The target is a RelA/SpoT domain protein.

Target sequence: MMEKLRKRGLREDVHTALQNTHDAIGIRIICSFVEEVYRIADWLEKRENIRMIEKKDYISYPKSNGYRSLHLIIRFAEKDLKNIAAEIQLRTIAIDFWAALEHQMKYKRNVQHEETIRNELKRCADEIASVDLSMQTIRELLQSEIWEYE

Starting nanobody, numbered sequentially along its chain: QVQLVESGGGVVQTGDSLMLSCTVSGHTFLLRLLGWFRQTPRKQREFVAAILRYVPYTIYGNSVKGRFTVSRDNAKNMVYLRMNSLKPEDTAVYFCAVGRSVAKNGRSLESYDYWGQGTQVTVSS

Computed backbone of the complex, before any changes:
């Protein structure tokens, strides 16, 4: 599965690194829909072996540059993992698309019209977020007969 | 953390047109259901119209279909109700409401999570 594949490279090295030097690992989970992001977060919060330390909802409350993601900080209850914190970033495909490309563009130096470019990148983030919810709403409309196209 | 403020109510004559506005502020991104209800003093709130925020779909109450049009401006976080061919029966307090879920019945009060204070519309003979 895509989530398993994205986490595979961290899993075997994570135990060793966290026991030795680091309090945190990073995990990114990519979902098809915004609803699935919140469903997975709720599922994680209910696990007995997971302790939710912090929840930052940048999907509902985006950063000033338009960045969206759901960030969870968790710890594990198991003895071998008791000193480990994980930061989990939950995103949709569309959110991750914007975040990755925005990151690449920020490493340029001496960019002309920096304020205008920053504003246009935020506009793109907002449009992408609207498309995410349009797609989710279309899926839900497949189950409804009361709505009319205007 | 979500606030709704209606405006545009008033006293008009039978046959007139009127447009109500609703400003939605706060954490609005997940609010996909935008609706209008109305209430007279001895009755329960009656569904008037609803529109989806992210796709161009609407529903109307039977008594207003063909006369009223619901619309929205997502950039301004505004919802509108244009009321044409007004009748004395349309006299009521009109409420704006918003909700998170589309899968629920948009005509039902239970589908809406936040409500405005209401604006009075009075239609004279």
């Amino acid at each position: 599965m895509m989530e398993k594949l994205r986490k595979r490279g961290l899993r075997e090295d994570v135990h060793t690194a966290l026991q030795n030097t680091h309090d945190a690992i990073g995990i990114r989970i990519i979902c098809s829909f915004v609803e699935e992001v919140y469903r997975i977060a709720d599922w994680l919060e209910k696990r007995e072996n997971i302790r939710m330390i912090e929840k930052k909802d940048y999907i509902s409350y985006p950063k000033s540059n338009g960045y969206r993601s759901l960030h969870l900080i968790i710890r594990f209850a198991e003895k071998d993992l008791k000193n480990i914190a994980a930061e989990i970033q939950l995103r949709t495909i569309a959110i991750d698309f914007w975040a990755a490309l925005e990151h690449q563009m920020k490493y340029k130096r001496n960019v002309q019209h920096e304020e205008t470019i920053r504003n246009e990148l935020k506009r793109c983030a907002d449009e992408i977020a609207s498309v995410d919810l349009s797609m989710q709403t279309i899926r839900e409309l497949l189950q409804s007969e009361i709505w009319e196209y205007e | 953390q979500v606030q709704l403020v209606e405006s545009g109510g008033g006293v008009v004559q039978t046959g007139d047109s009127l447009m109500l506005s609703c400003t939605v502020s706060g954490h609005t991104f997940l609010l996909r259901l935008l609706g209008w209800f109305r209430q007279t003093p001895r009755k329960q709130r009656e569904f008037v119209a609803a529109i989806l925020r992210y796709v161009p779909y609407t529903i109307y109450g039977n008594s207003v279909k063909g006369r009223f049009t619901v619309s929205r401006d997502n950039a301004k976080n505004m919802v509108y109700l244009r009321m044409n061919s007004l009748k004395p029966e349309d006299t009521a307090v009109y409420f704006c409401a918003v909700g998170r879920s589309v899968a629920k019945n948009g005509r039902s009060l239970e589908s809406y999570d936040y409500w405005g204070q209401g604006t009075q519309v009075t239609v004279s003979s």

All structures and binding effects described here are inferred by computation rather than measured.

## Step 1: Y54L

Does Y54L reduce binding to the target?

Yes, it sharply reduces predicted binding. In the starting design, our baseline, Tyr54 of the binder's CDR2 loop rests against the target's helical Ser130, Leu133 and Ser134, with a backbone hydrogen bond to Ser134. The leucine variant has no reliable bound pose, suggesting that this surface suits a broad ring.

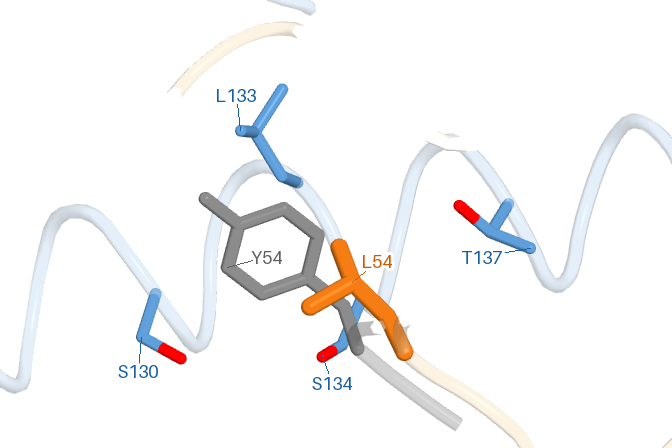
Y54L beside target Ser130, Leu133 and Ser134, with the old side chain gray, the new one orange and target residues blue. Only one of the repeated predictions is pictured each time, with dashes for its possible hydrogen bonds; a bond that most other predictions lack is treated as absent in the text.

## Step 2: F29I+L52P

Is the interaction likely to be reinforced by F29I+L52P?

No, it is predicted to be badly undermined. Binder Phe29 in CDR1 touches target Ile59, Ala129 and Leu133, while Leu52 in CDR2 meets target Leu141 and Trp147. The variant cannot be placed with confidence. Losing the ring or constraining the backbone with proline could each be responsible.

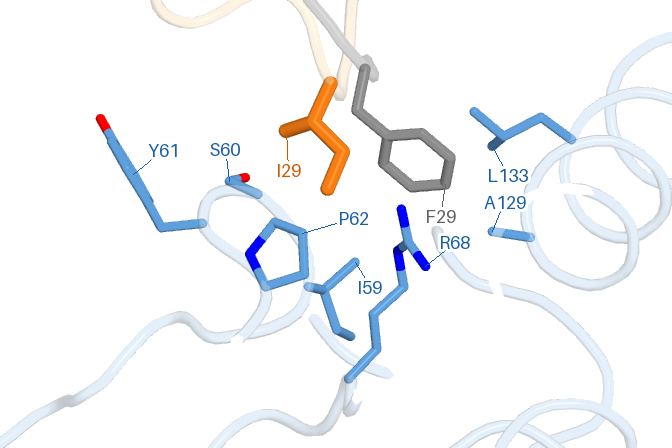
F29I, overlaid on the earlier design's pose, near target Ile59, Ala129 and Leu133.

## Step 3: L52F+Y54F

Does L52F+Y54F raise, lower or preserve binding?

It lowers predicted binding greatly. These CDR2 swaps add bulk facing target Leu141 and Trp147 and remove a hydroxyl from the ring beside target Ser130 and Ser134. No convincing complex emerges, so crowding and lost polarity remain possibilities only.

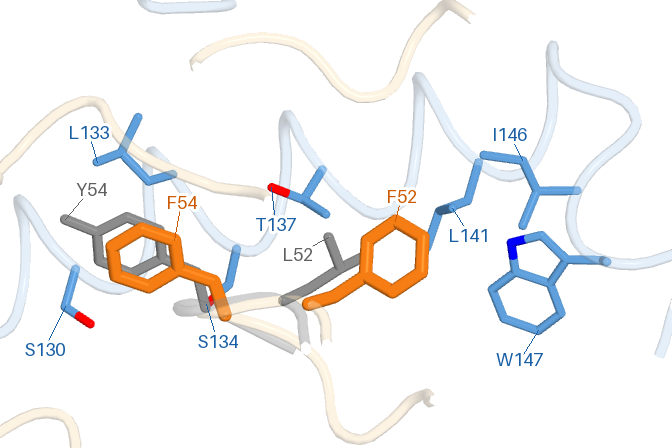
L52F+Y54F with target Ser130, Ser134, Leu141 and Trp147.

## Step 4: R32Q

Does R32Q strengthen binding?

Yes, modelled binding strengthens, and this becomes the baseline. Arg32 in CDR1 forms a hydrogen bond with target Thr137 and a salt bridge with Glu140. Glutamine gives up the charge but hydrogen bonds to both, including Thr137's backbone, and nestles against target Leu133 and Thr137. Binder Ser101 and the Val102 backbone also gain hydrogen bonds to Glu140, perhaps because the shorter side chain leaves room for CDR3.

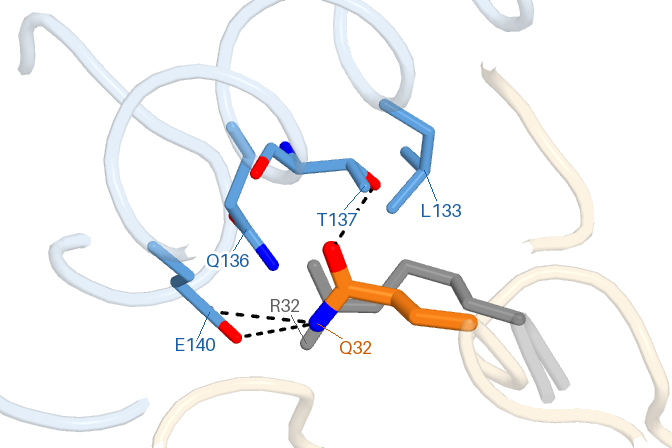
R32Q with target Leu133, Thr137 and Glu140.

## Step 5: L52V

How does the L52V variant bind compared with the baseline?

It is expected to bind more weakly, so Leu52 stays. Leucine spans target Leu141 and Trp147, whereas valine, one carbon shorter, reaches only Trp147. The reduced hydrophobic contact probably explains the loss.

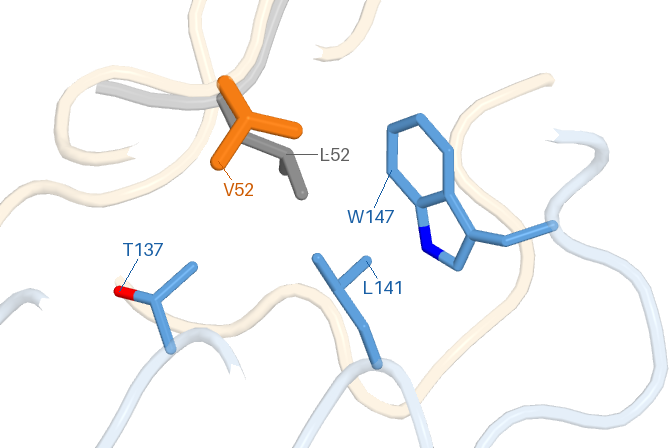
L52V with target Thr137, Leu141 and Trp147.

## Step 6: F29Y+L30F

Where does F29Y+L30F stand relative to the baseline?

It is ahead in predicted binding, and both CDR1 swaps carry forward. Tyr29 still touches target Ala129 and Leu133, trading contact with target Ile59 for a hydrogen bond to Ala129's backbone. Where Leu30 meets only target Tyr38, the larger Phe30 also covers target Val34, Ile59 and Ser60. Binder Tyr57 gains a hydrogen bond to target Trp147's backbone too. Either swap could supply the benefit.

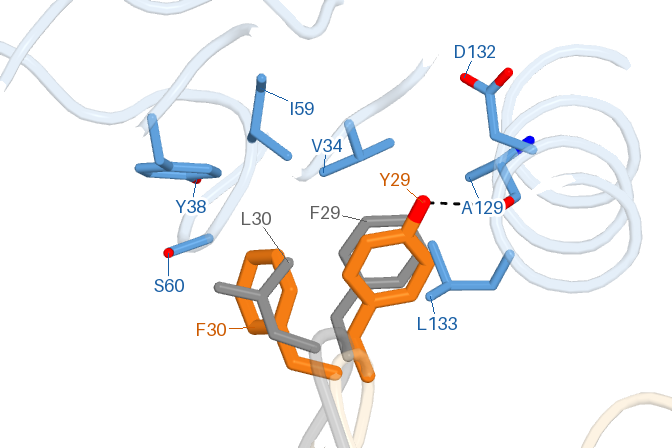
F29Y+L30F with target Val34, Tyr38, Ala129 and Leu133.

## Step 7: Y29H+L33Q

Does Y29H+L33Q reduce binding?

Yes, computed binding falls steeply. Binder His29 leaves target Ala129 and Leu133 for the target's Ile59 and Ser60 loop, hydrogen bonding to its backbone. Gln33, also in CDR1, retains leucine's contact with target Trp147 but is more polar. Binder Gln32 loses its packing and its bond to target Thr137's backbone, so a looser hold on the helix may outweigh new CDR2 contacts.

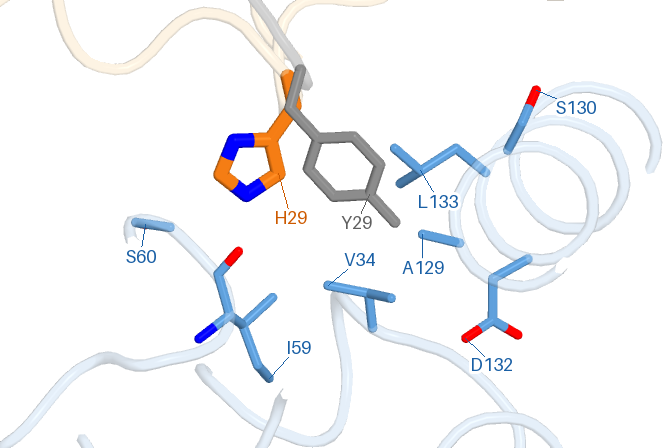
Y29H with target Ile59, Ser60, Ala129 and Leu133.

## Step 8: Y29G+S101G

Is Y29G+S101G likely to reinforce the interaction?

No, the prediction is a severe weakening, with no dependable pose. Glycine removes both the CDR1 ring lying on target Ala129 and Leu133 and the CDR3 hydroxyl beside target Glu140. Added loop flexibility may compound those losses.

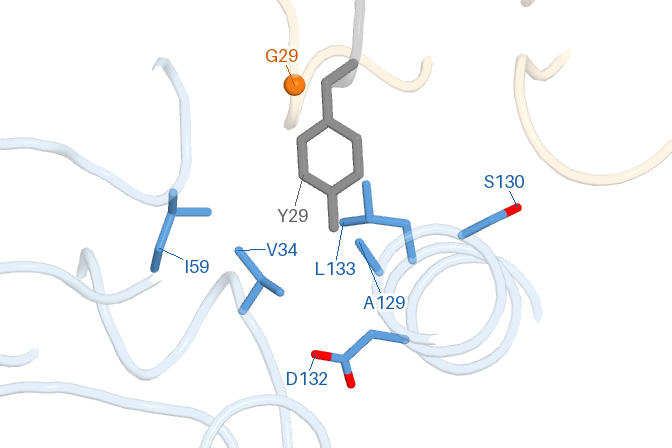
Y29G with target Ile59, Ala129 and Leu133.

## Step 9: Y54H+N105F

Is binding raised, lowered or preserved by Y54H+N105F?

Predicted binding is much lower. Binder His54 keeps contact with target Leu133 and the backbone hydrogen bond to Ser134, but its smaller ring no longer lies against Ser130 or Ser134. Phe105 in CDR3 touches target Ile146, as asparagine does. Binder Tyr29 also loses its hold on target Ala129, so the damage may extend to CDR1.

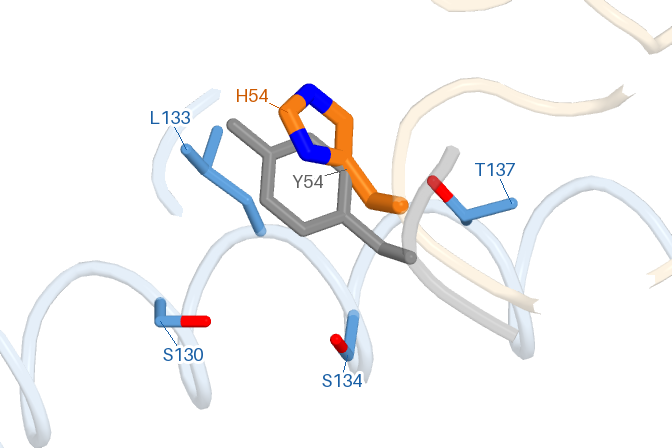
Y54H with target Ser130, Leu133 and Ser134.

## Step 10: S101Y+K104G

Does S101Y+K104G strengthen binding?

No, modelled binding gets far weaker, and the nanobody sits differently. In CDR3, Ser101's hydrogen bond to target Glu140 gives way to Tyr101 contacts with target Ser130 and Leu133. Gly104 lacks Lys104's backbone hydrogen bond to target Trp147. Tyrosine may be too bulky for the original site, though the swaps are not tested separately.

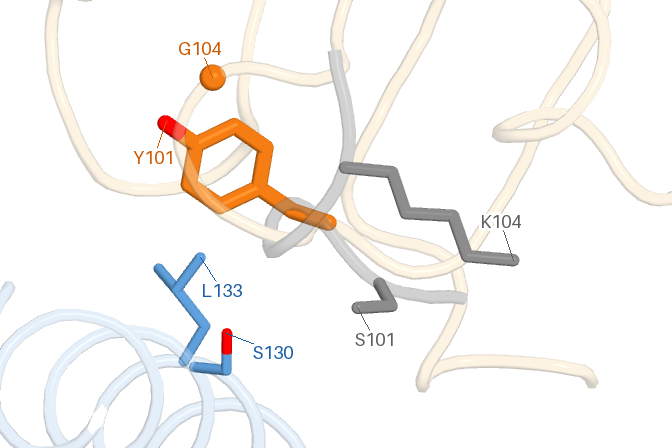
S101Y+K104G near target Ser130 and Leu133, with the old binder overlaid on the new pose.

## Step 11: K104R+R107Y

How does K104R+R107Y compare with the baseline?

It is expected to bind about as well, and is not kept. Neither new CDR3 residue contacts the target steadily, nor does the original Arg107. Lys104's backbone bond to target Trp147 and binder Asn105's contact with target Ile146 disappear, suggesting that both are dispensable.

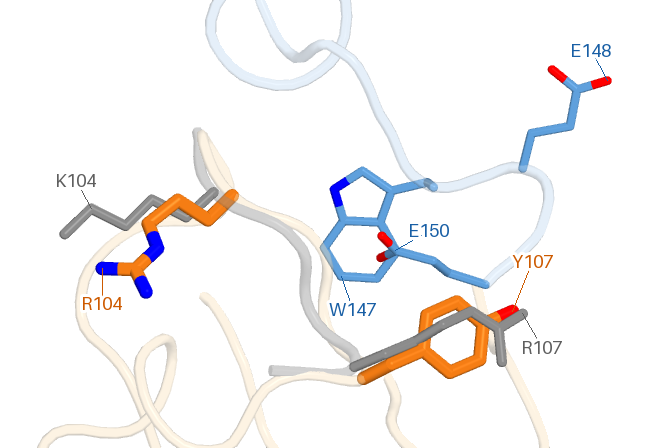
K104R+R107Y with target Trp147, Glu148 and Glu150.

## Step 12: F30L+I59L

Where does F30L+I59L stand against the baseline?

It is roughly level in predicted binding, so the baseline stays. Binder Leu30 retreats to target Tyr38 alone, while Leu59 in CDR2 adds target Ile146 to isoleucine's Trp147 contact. Either Phe30's wider reach matters little, or gains in CDR2 compensate.

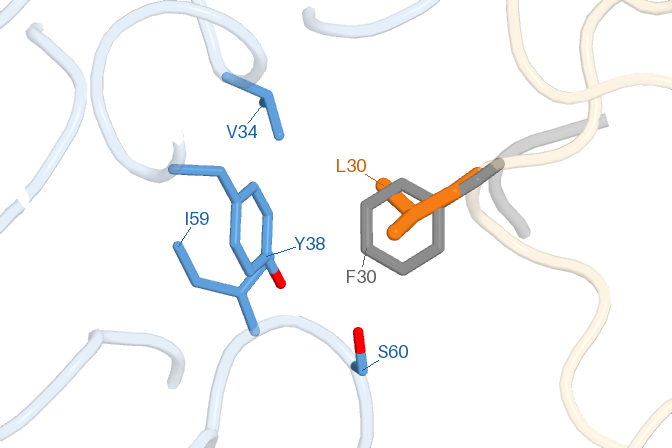
F30L with target Val34, Tyr38, Ile59 and Ser60.

## Step 13: F30Y+L33F

Does F30Y+L33F reduce binding?

Yes, it heavily reduces computed binding. The swaps add a hydroxyl to the ring beside target Val34 and Tyr38, and enlarge the side chain facing target Trp147. Burying a polar group or overfilling either site could be costly, but there is no trustworthy pose to tell which.

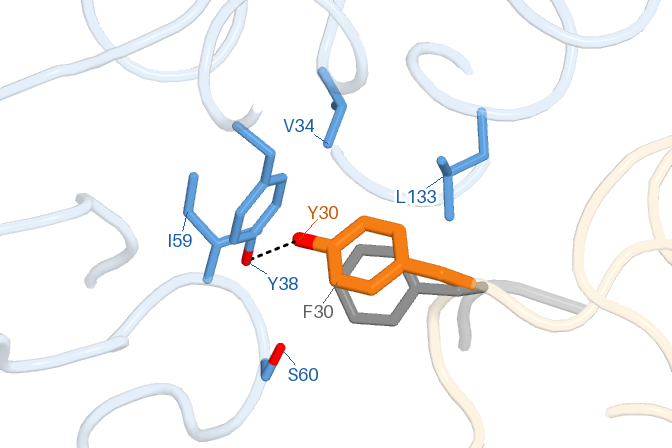
F30Y with target Val34, Tyr38, Ile59 and Ser60.

## Step 14: A103V

Is the interaction likely to be reinforced by A103V?

No, it is predicted to stay much as it is, and alanine remains. Ala103 in CDR3 only grazes target Glu140 and Ser144. Valine leans on Glu140 and makes a backbone hydrogen bond to Ser144, but binder Tyr57 loses its bond to target Trp147, possibly cancelling the gain.

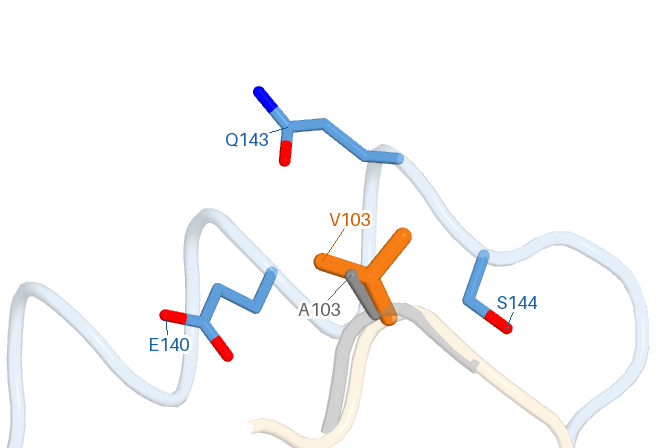
A103V with target Glu140, Gln143 and Ser144.

## Step 15: Y57G+N105S

Does Y57G+N105S raise, lower or preserve binding?

It raises predicted binding, and both swaps are kept. Tyr57 in CDR2 lies against target Trp147 and bonds to its backbone, whereas glycine merely brushes target Tyr149 and Glu150. Ser105 in CDR3 exchanges asparagine's contact with target Ile146 for a hydrogen bond to Glu148.

Binder Leu33 and Leu52 switch from target Trp147 to Tyr149, and Leu52 also releases Leu141. Removing the ring may let the target's terminal loop resettle, with serine securing it, but neither swap can be credited alone.

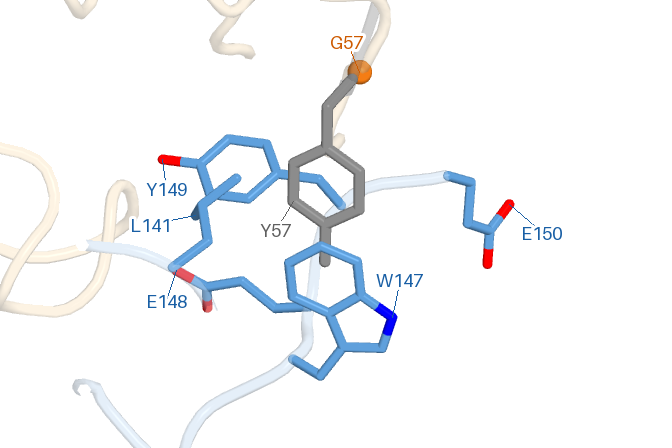
Y57G with target Trp147, Glu148, Tyr149 and Glu150.

## The resulting design

Which design comes out best?

The one carrying F29Y+L30F+R32Q+Y57G+N105S, which has a confidently modelled interface and is predicted to bind far better than the start.

Final sequence: QVQLVESGGGVVQTGDSLMLSCTVSGHTYFLQLLGWFRQTPRKQREFVAAILRYVPGTIYGNSVKGRFTVSRDNAKNMVYLRMNSLKPEDTAVYFCAVGRSVAKSGRSLESYDYWGQGTQVTVSS

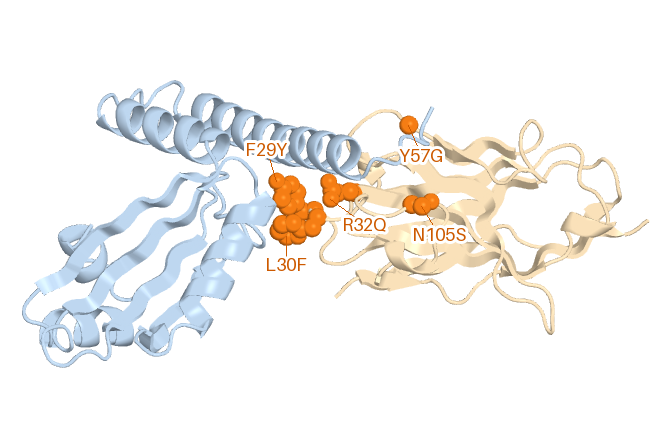
The final complex, with the target pale blue, the binder pale orange and side chains that differ from the start as orange spheres.

What does this target want from a binder?

The predictions favor tyrosines at binder positions 29 and 54 against the target helix around Leu133, and a hydrophobic residue at binder position 30 beside target Tyr38. Target Thr137 and Glu140 suit neutral hydrogen bonding from binder Gln32, supported by Ser101 and the Val102 backbone. At the target's tail, they favor binder Leu33 and Leu52 against Tyr149, together with the small Gly57 and Ser105. Binder Arg107 and framework Lys65 add salt bridges to target Glu148 and Glu150, respectively.

The predictions argue against leucine at binder position 54 and valine at 52. With less certainty, because the swaps come in pairs, they also discourage smaller residues at 29, departures from leucine at 33, proline or phenylalanine at 52, and replacing Ser101.